The surface that the binder covers is mostly helical, a patch of aromatic and aliphatic side chains mixed with charged ones, many of them acidic. It belongs to an adenine-specific, site-specific DNA-methyltransferase from Nitrosopumilales, and the sequence here may be just one domain.

Target: MEITPEDTNELENLLTIATDQIPRYFNLINSAKQDWQIKDINEFVFGMVFEKYIHDSGQYLSNKIIDNNQPNTIESKMESYNAGIDVFTNKVPEIKRTIQEASL

Starting minibinder, 91 residues: SKLERLKALNDEVKAYVSKTPSPVERKFFQDFVDPVEKIVKIYEADPNSDDAGSPAAFARGMAGAFADLVPDPTIAEKVKEIARIIAELDK

Co-folded model of the target and the binder:
């Protein structure tokens, strides 16, 4: 499967959606943190952003394979993950900055 | 030790990845192996470090996909155990 510029734009949109949850994630953790013994709240929130993004991006690319009647091979699934991870990796400094700012 | 076990398991997975001819597959597997290697190095330098959170999130997020897609079931089980050890160390 070939990843198009339109796909990259949608993956970036899904990452923006996940990043927009950061204040909500802090609110959830603050409500429950007394019992959770979280070692590093900012890194826990980073993990929450990553898990939401990987789920959403995987779903998007899987649906594209189905909608295009393409074989959903092991290699095409790996290619999808690789595309999703590249988008995320390019934004890590921005995501960490957003988390840092929200933690104040 | 859990850290010695983690390093040994990741060394086995790295050896498997080094034999993979496809650039797509090699990149996919490296996105798991590299964060695990970083975790090992961080904890070797300081067992109480707070720096492993980001690579732990990467490794744990990728572990399910890796285990589901890798054709060798022995490697799949090692990946699952790696994820369990990371969760125990990240406490």
């Amino acid at each position: 499967m070939e990843i198009t510029p339109e796909d990259t734009n949608e993956l970036e949109n899904l990452l923006t959606i996940a990043t927009d949850q950061i204040p909500r994630y802090f609110n959830l953790i603050n409500s429950a943190k007394q019992d959770w013994q979280i070692k590093d709240i900012n890194e826990f929130v980073f993990g929450m952003v990553f898990e939401k993004y990987i789920h959403d991006s995987g779903q998007y690319l899987s649906n594209k394979i189905i909608d295009n009647n393409q074989p959903n091979t092991i290699e095409s699934k790996m290619e999808s993950y690789n595309a999703g991870i590249d988008v995320f990796t390019n934004k890590v400094p921005e995501i960490k900055r957003t988390i840092q700012e929200a933690s104040l | 030790s859990k850290l010695e076990r983690l390093k040994a398991l990741n060394d086995e997975v790295k050896a498997y990845v080094s034999k993979t001819p496809s650039p797509v597959e090699r990149k996919f597997f490296q996105d798991f192996v590299d964060p695990v290697e970083k975790i090992v190095k961080i904890y070797e330098a300081d067992p109480n470090s707070d720096d492993a959170g980001s690579p732990a999130a990467f490794a744990r997020g990728m572990a399910g996909a890796f285990a589901d897609l890798v054709p060798d079931p022995t490697i799949a089980e090692k990946v699952k155990e790696i994820a369990r050890i990371i969760a125990e160390l990240d406490k």

Every structure and outcome here is computed rather than measured, so read each effect on binding as a prediction. Each round mutates the template, meaning the best design so far, and mutated positions always belong to the binder.

Q: Is the variant with S to Y at position 54 and A to Y at position 57 worth pursuing?

A: Yes, it is predicted to bind better and becomes the template. On helix 3, Y54 gives up serine's hydrogen bonds to target E43 and K96, lying against both while still touching F46. Y57 reaches target E43, F44 and G47, where alanine hardly met the surface. Broader packing probably helps, though this round cannot divide the credit.

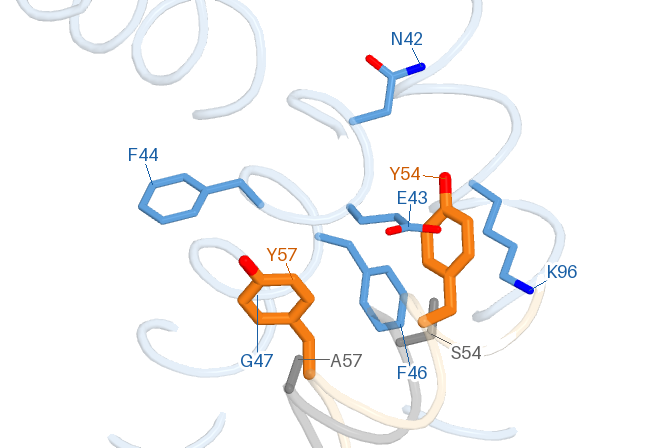
S to Y at 54 and A to Y at 57, with old side chains gray, new ones orange, and target residues including E43, F46 and K96 blue. Here and below, any dashes link polar atoms that lie close in one sampled model; the text counts only contacts that most of the models share.

Q: Do V to A at position 24, E to I at position 25 and A to W at position 65 tighten or loosen the modelled complex?

A: They loosen it greatly. In the template, V24 and E25 lie against target M78, and A65 against target Y81. The variant cannot be placed reliably, so its contacts cannot identify a culprit.

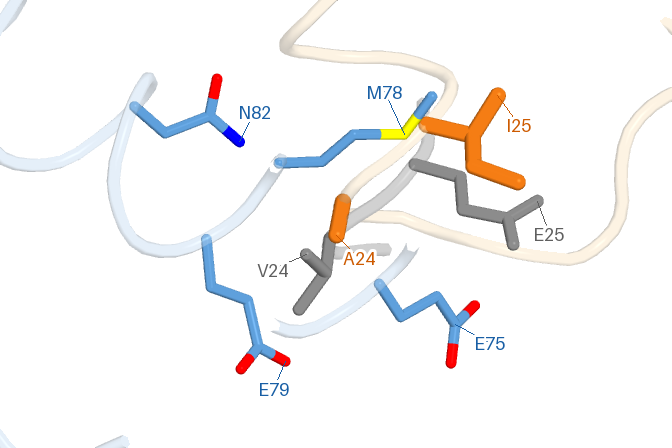
V to A at 24 and E to I at 25, beside target E75, M78, E79 and N82.

Q: Which binds more tightly, the template or a variant with Y to H at position 54 and K to Y at position 91?

A: The template, by prediction. H54 still touches target E43, F46 and K96, even adding hydrogen bonds to E43, while position 91 only grazes the target either way. Tyrosine's larger ring may matter more than those bonds, but neither mutation is tested alone.

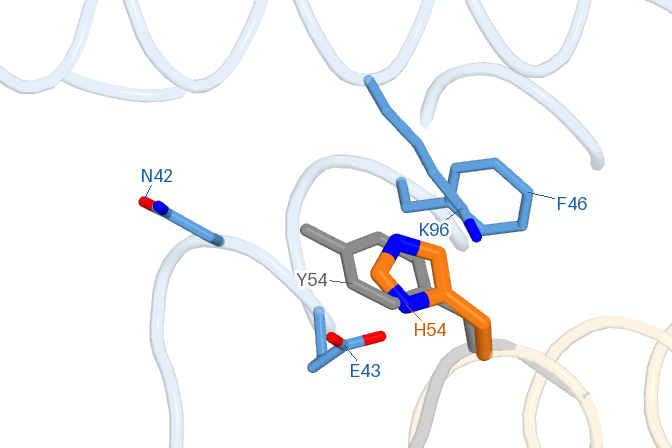
Y to H at 54, among target E43, F46 and K96.

Q: Do F to W at position 29, G to K at position 53 and L to A at position 69 undermine what the template does well?

A: Yes, predicted binding suffers badly, and no dependable complex emerges. Template F29 meets target M78, G53 skims target E43, and L69 rests on target K77, M78 and Y81. Shortening the leucine could leave a gap, though either enlargement might also hurt.

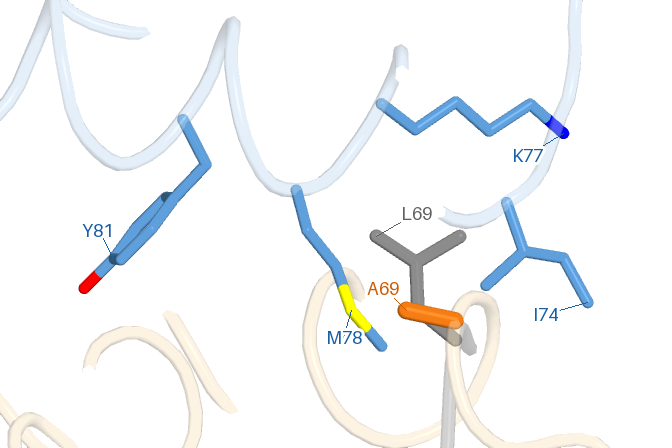
L to A at 69, facing target I74, K77, M78 and Y81.

Q: Do K to S at position 27, Y to H at position 57 and D to E at position 90 raise, lower or preserve binding?

A: They lower it sharply in the model, leaving the binder's placement uncertain. In the template, K27 and D90 form salt bridges with target D86 and K39, respectively, and Y57 covers target E43, F44 and G47. Serine cannot keep the D86 bridge, which is one possible cause.

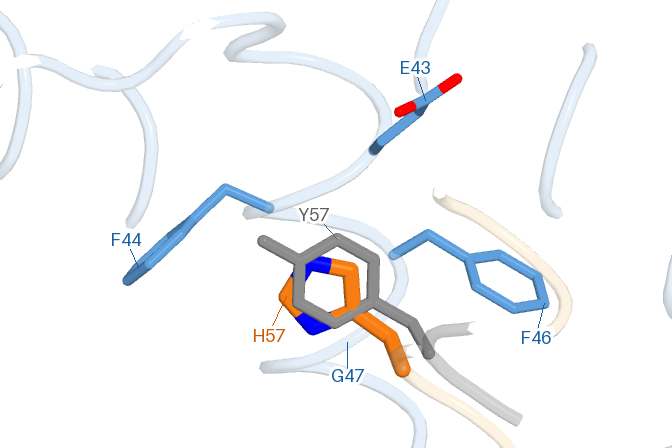
Y to H at 57, near target E43, F44 and G47.

Q: How does Y to R at position 54 compare with the template in affinity?

A: It is predicted to fall far short. Arginine keeps target F46 but loses E43 and K96, and binder M62 parts from target F50. This lone mutation suggests that the site prefers an aromatic ring to a flexible cation, which target K96 may repel.

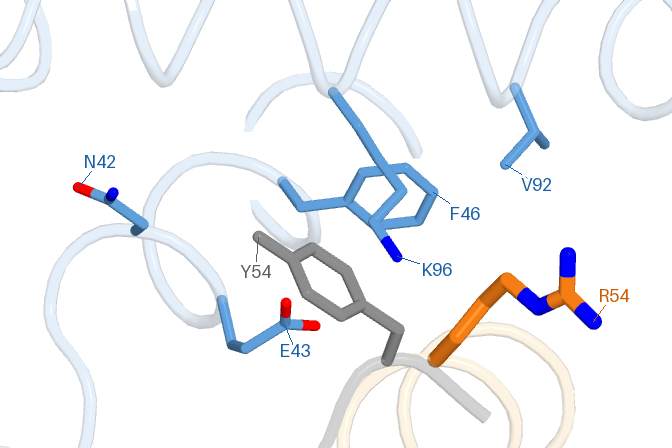
Y to R at 54, with target E43, F46 and K96.

Q: Are D to N at position 31 and G to P at position 53 worth pursuing?

A: Not for binding, which is computed to be about unchanged, so the template stays. N31 keeps target I85, removes a like-charge pairing with D86 and hydrogen-bonds to N82. P53 leans more fully on target E43. These apparently useful contacts bring no net gain.

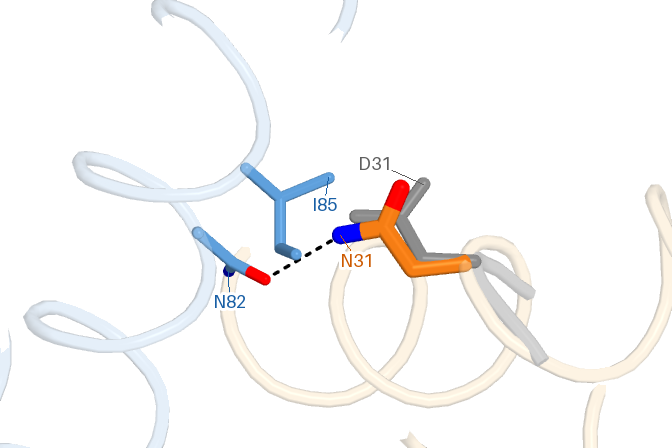
D to N at 31, beside target N82 and I85.

Q: In the model, does Y to K at position 57 tighten or loosen the complex?

A: Neither, and the template keeps tyrosine. Lysine loses target F44 but holds E43 and G47, adding a salt bridge to E43. Charge pairing may offset the lost packing, or this position may simply contribute little.

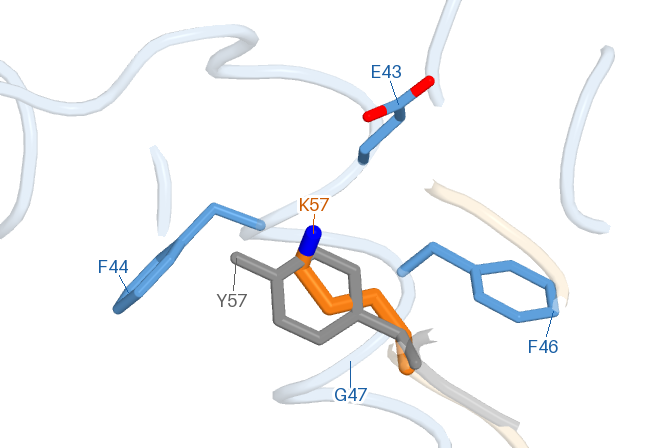
Y to K at 57, near target E43, F44 and G47.

Q: Compare A to Y at position 65 with the template: which binds more tightly?

A: They look equivalent in the prediction, so the mutation is set aside. Tyrosine retains target Y81, reaches target I54 and hydrogen-bonds to E51. Perhaps the cost of accommodating a bulky, partly polar ring cancels those gains.

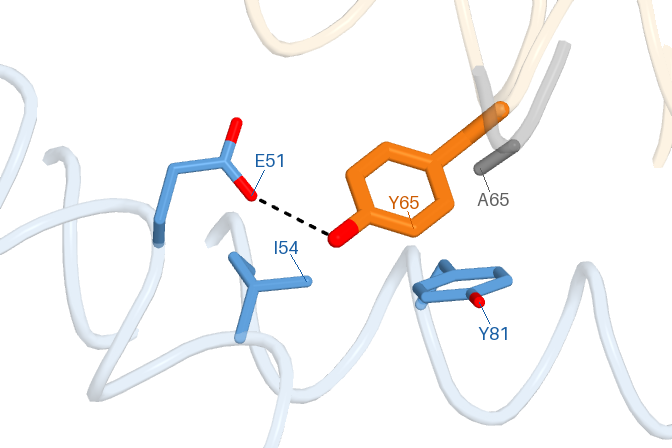
A to Y at 65, among target E51, I54 and Y81.

Q: Do V to K at position 24, K to H at position 27 and F to Y at position 28 undermine the template?

A: Yes, severely, with no trustworthy bound arrangement predicted. The original helix 2 residues all touch target N82, while V24 and F28 cover target M78 and K27 pairs with target D86. Added polarity over the methionine or a lost salt bridge could be responsible.

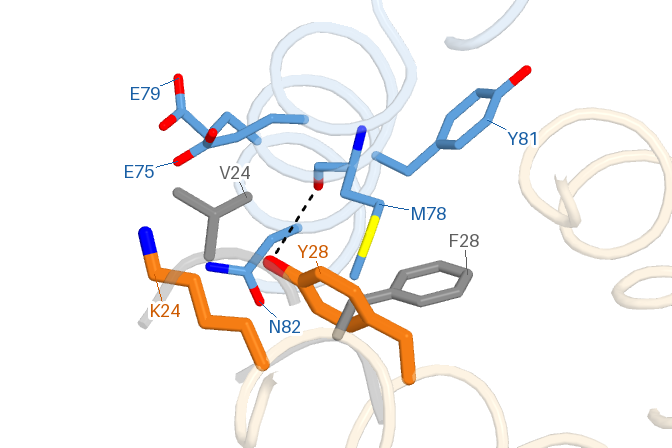
F to Y at 28 and V to K at 24, with target M78, Y81 and N82.

Q: Does L to H at position 69 raise, lower or preserve binding?

A: It lowers predicted binding drastically, and the model finds no convincing fit. Leucine lies against target K77, M78 and Y81. Their nonpolar portions presumably suit a branched hydrocarbon much better than a polar ring.

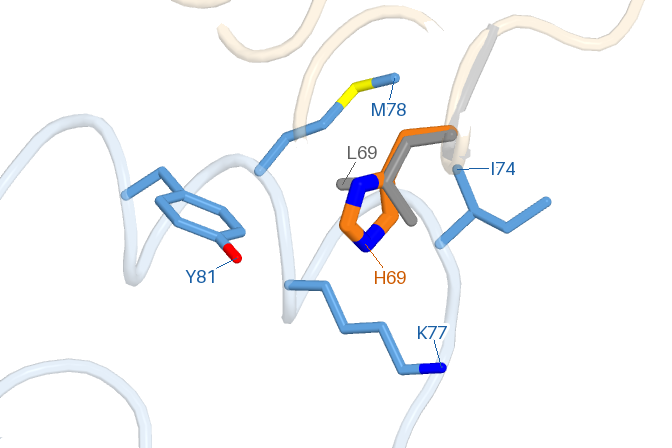
L to H at 69, overlaid on the template's pose beside target K77, M78 and Y81.

Q: How does the variant with V to F at position 24 and D to P at position 50 compare in affinity?

A: It is expected to fall well below the template, and where it sits is unresolved. V24 fits against target E75, M78 and E79, where phenylalanine may be too large. Proline also removes the charge that pairs loop residue D50 with target K39.

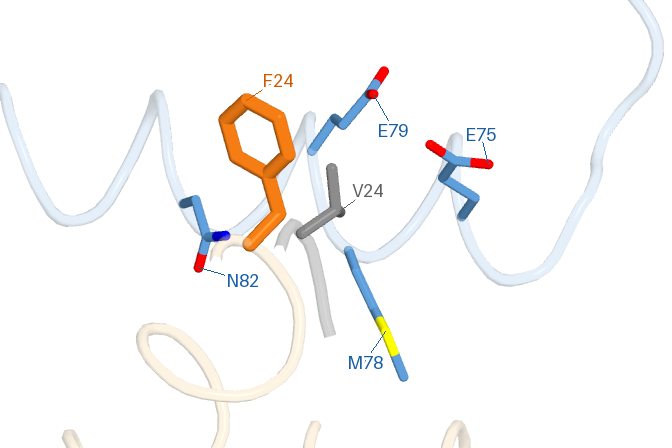
V to F at 24, facing target E75, M78 and E79.

Q: Is F to Y at position 29 worth pursuing for binding?

A: Yes, it binds better in the model and joins the template. Both rings rest on target M78, and the added hydroxyl shows no new target partner, so the contacts do not explain the gain.

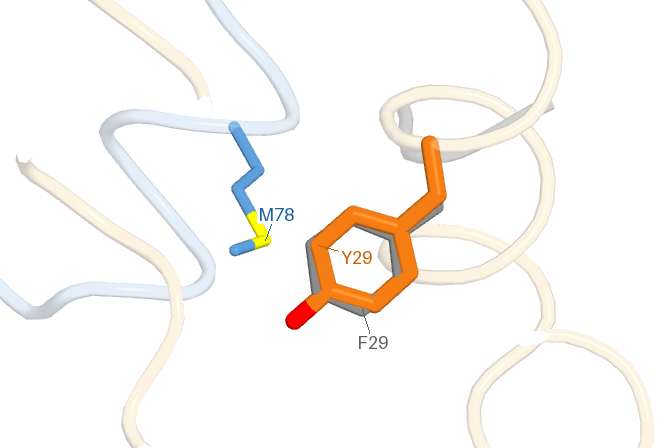
F to Y at 29, next to target M78.

Q: Does D to R at position 90 tighten or loosen the modelled complex?

A: Neither, so the template is unchanged. On helix 4, aspartate pairs with target K39 but sits near the like-charged E43. Arginine pairs with E43 but sits near K39, apparently an even trade.

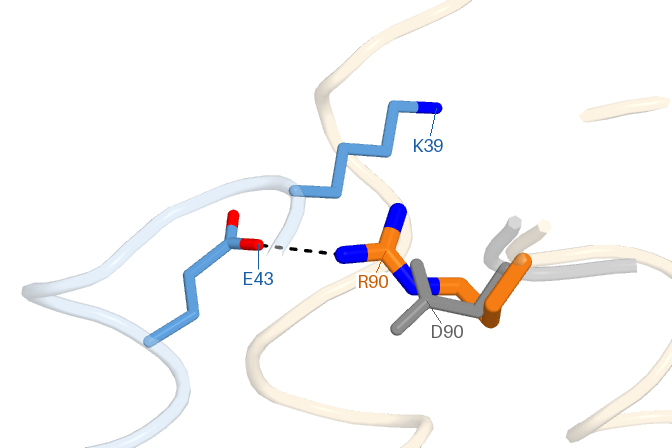
D to R at 90, with target K39 and E43.

Q: Which binds more tightly, the template or the variant with A to L at position 65?

A: The variant is predicted to, and it becomes the template. Leucine keeps target Y81 and adds target I54, while binder F58 gains target T89. Tyrosine also reaches I54 without benefit, so a moderately sized aliphatic side chain seems the better fit.

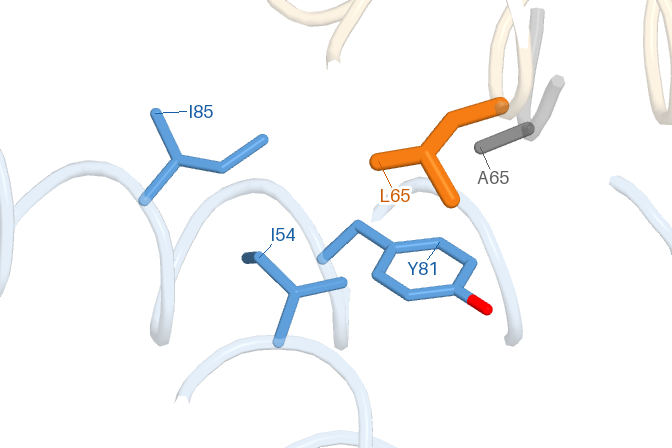
A to L at 65, among target I54, Y81 and I85.

Q: Do F to W at position 28 and F to I at position 58 undermine the template's strengths?

A: Yes, computed binding is far worse, with no credible placement. F28 lies on target M78 and Y81, and F58 on target F50, F88 and T89. Crowding at the first site or underfilling the second could explain it.

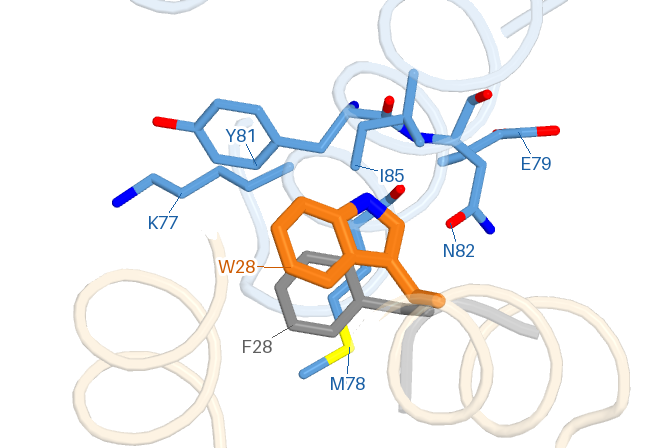
F to W at 28, overlaid on the template's pose near target M78, Y81 and N82.

Q: Does G to H at position 53 raise, lower or preserve binding?

A: It lowers it steeply in the prediction. Histidine presses on target E43, which glycine only brushes, but binder F58 loses target T89 and binder M62 loses target F50. Since proline is tolerated in an earlier variant, histidine's greater bulk may be shifting helix 3.

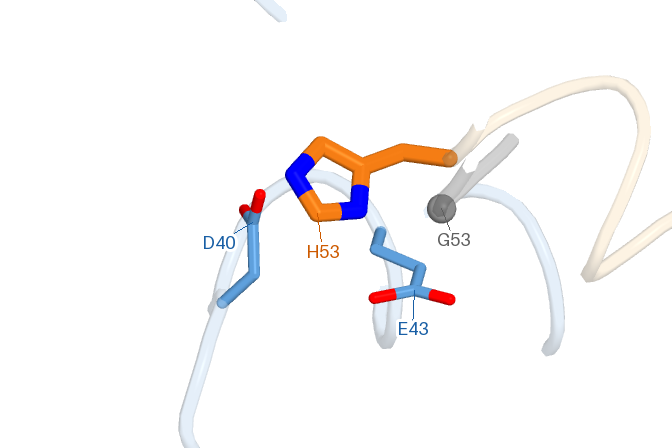
G to H at 53, beside target D40 and E43.

Q: How does the variant with E to R at position 25, Y to A at position 57 and D to R at position 90 compare in affinity?

A: It is predicted to outperform the template, and all three mutations are kept. R25 still touches target M78 and turns a like-charge pairing with E75 into a salt bridge. R90 exchanges target K39 for bridges to D40 and E43. A57 retains only target E43, which binder Y54 now leaves. Better charge matching plausibly helps, but R90 alone is neutral in an earlier round, and no single mutation can claim the gain.

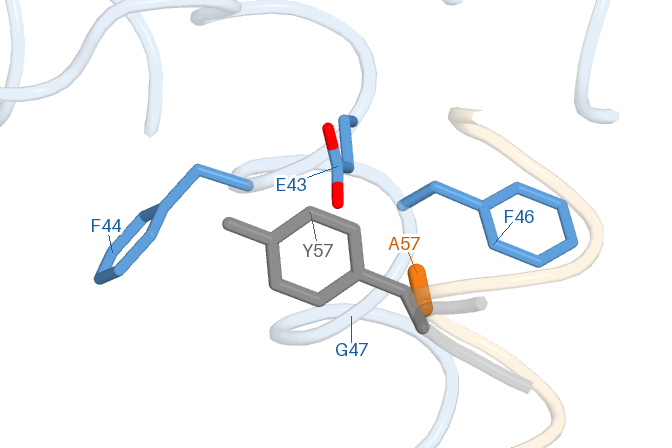
Y to A at 57, near target E43, F44 and G47.

That variant ranks best overall, with a confidently modelled interface and far better predicted binding than the start.

Final design: SKLERLKALNDEVKAYVSKTPSPVRRKFYQDFVDPVEKIVKIYEADPNSDDAGYPAAFARGMAGLFADLVPDPTIAEKVKEIARIIAELRK

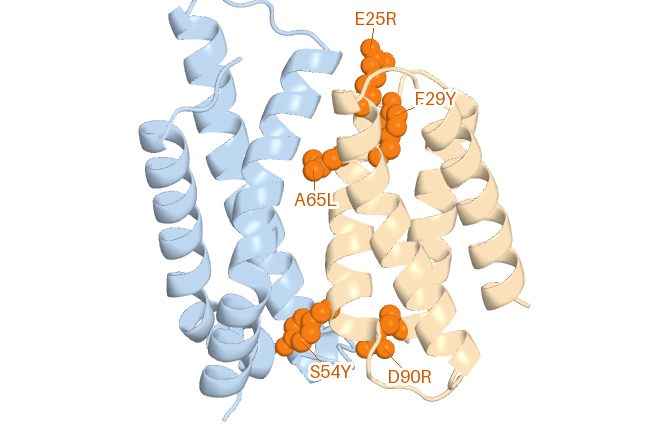
The final complex, with the target pale blue, the binder pale orange, and side chains that differ from the start as orange spheres.

So what does this target want? The predictions favor nonpolar packing from binder helices 2 and 3. Single mutations support tyrosine at 29 against target M78, tyrosine at 54 against target F46 and K96, and leucines at 65 and 69 around target Y81. Binder V24, K27, F28 and F58 also carry the interface and look worth keeping, although they are changed only in combinations. Around that core, the favored design sets positive side chains at 25, 27 and 90 against the target's acids, while position 57 accepts quite different residues.

The same predictions argue against histidine at 53 or 69 and arginine at 54, and more tentatively against resizing 24, 28 or 58. They also caution against choosing a mutation for an extra hydrogen bond alone, since several variants gain one with no improvement in modelled binding.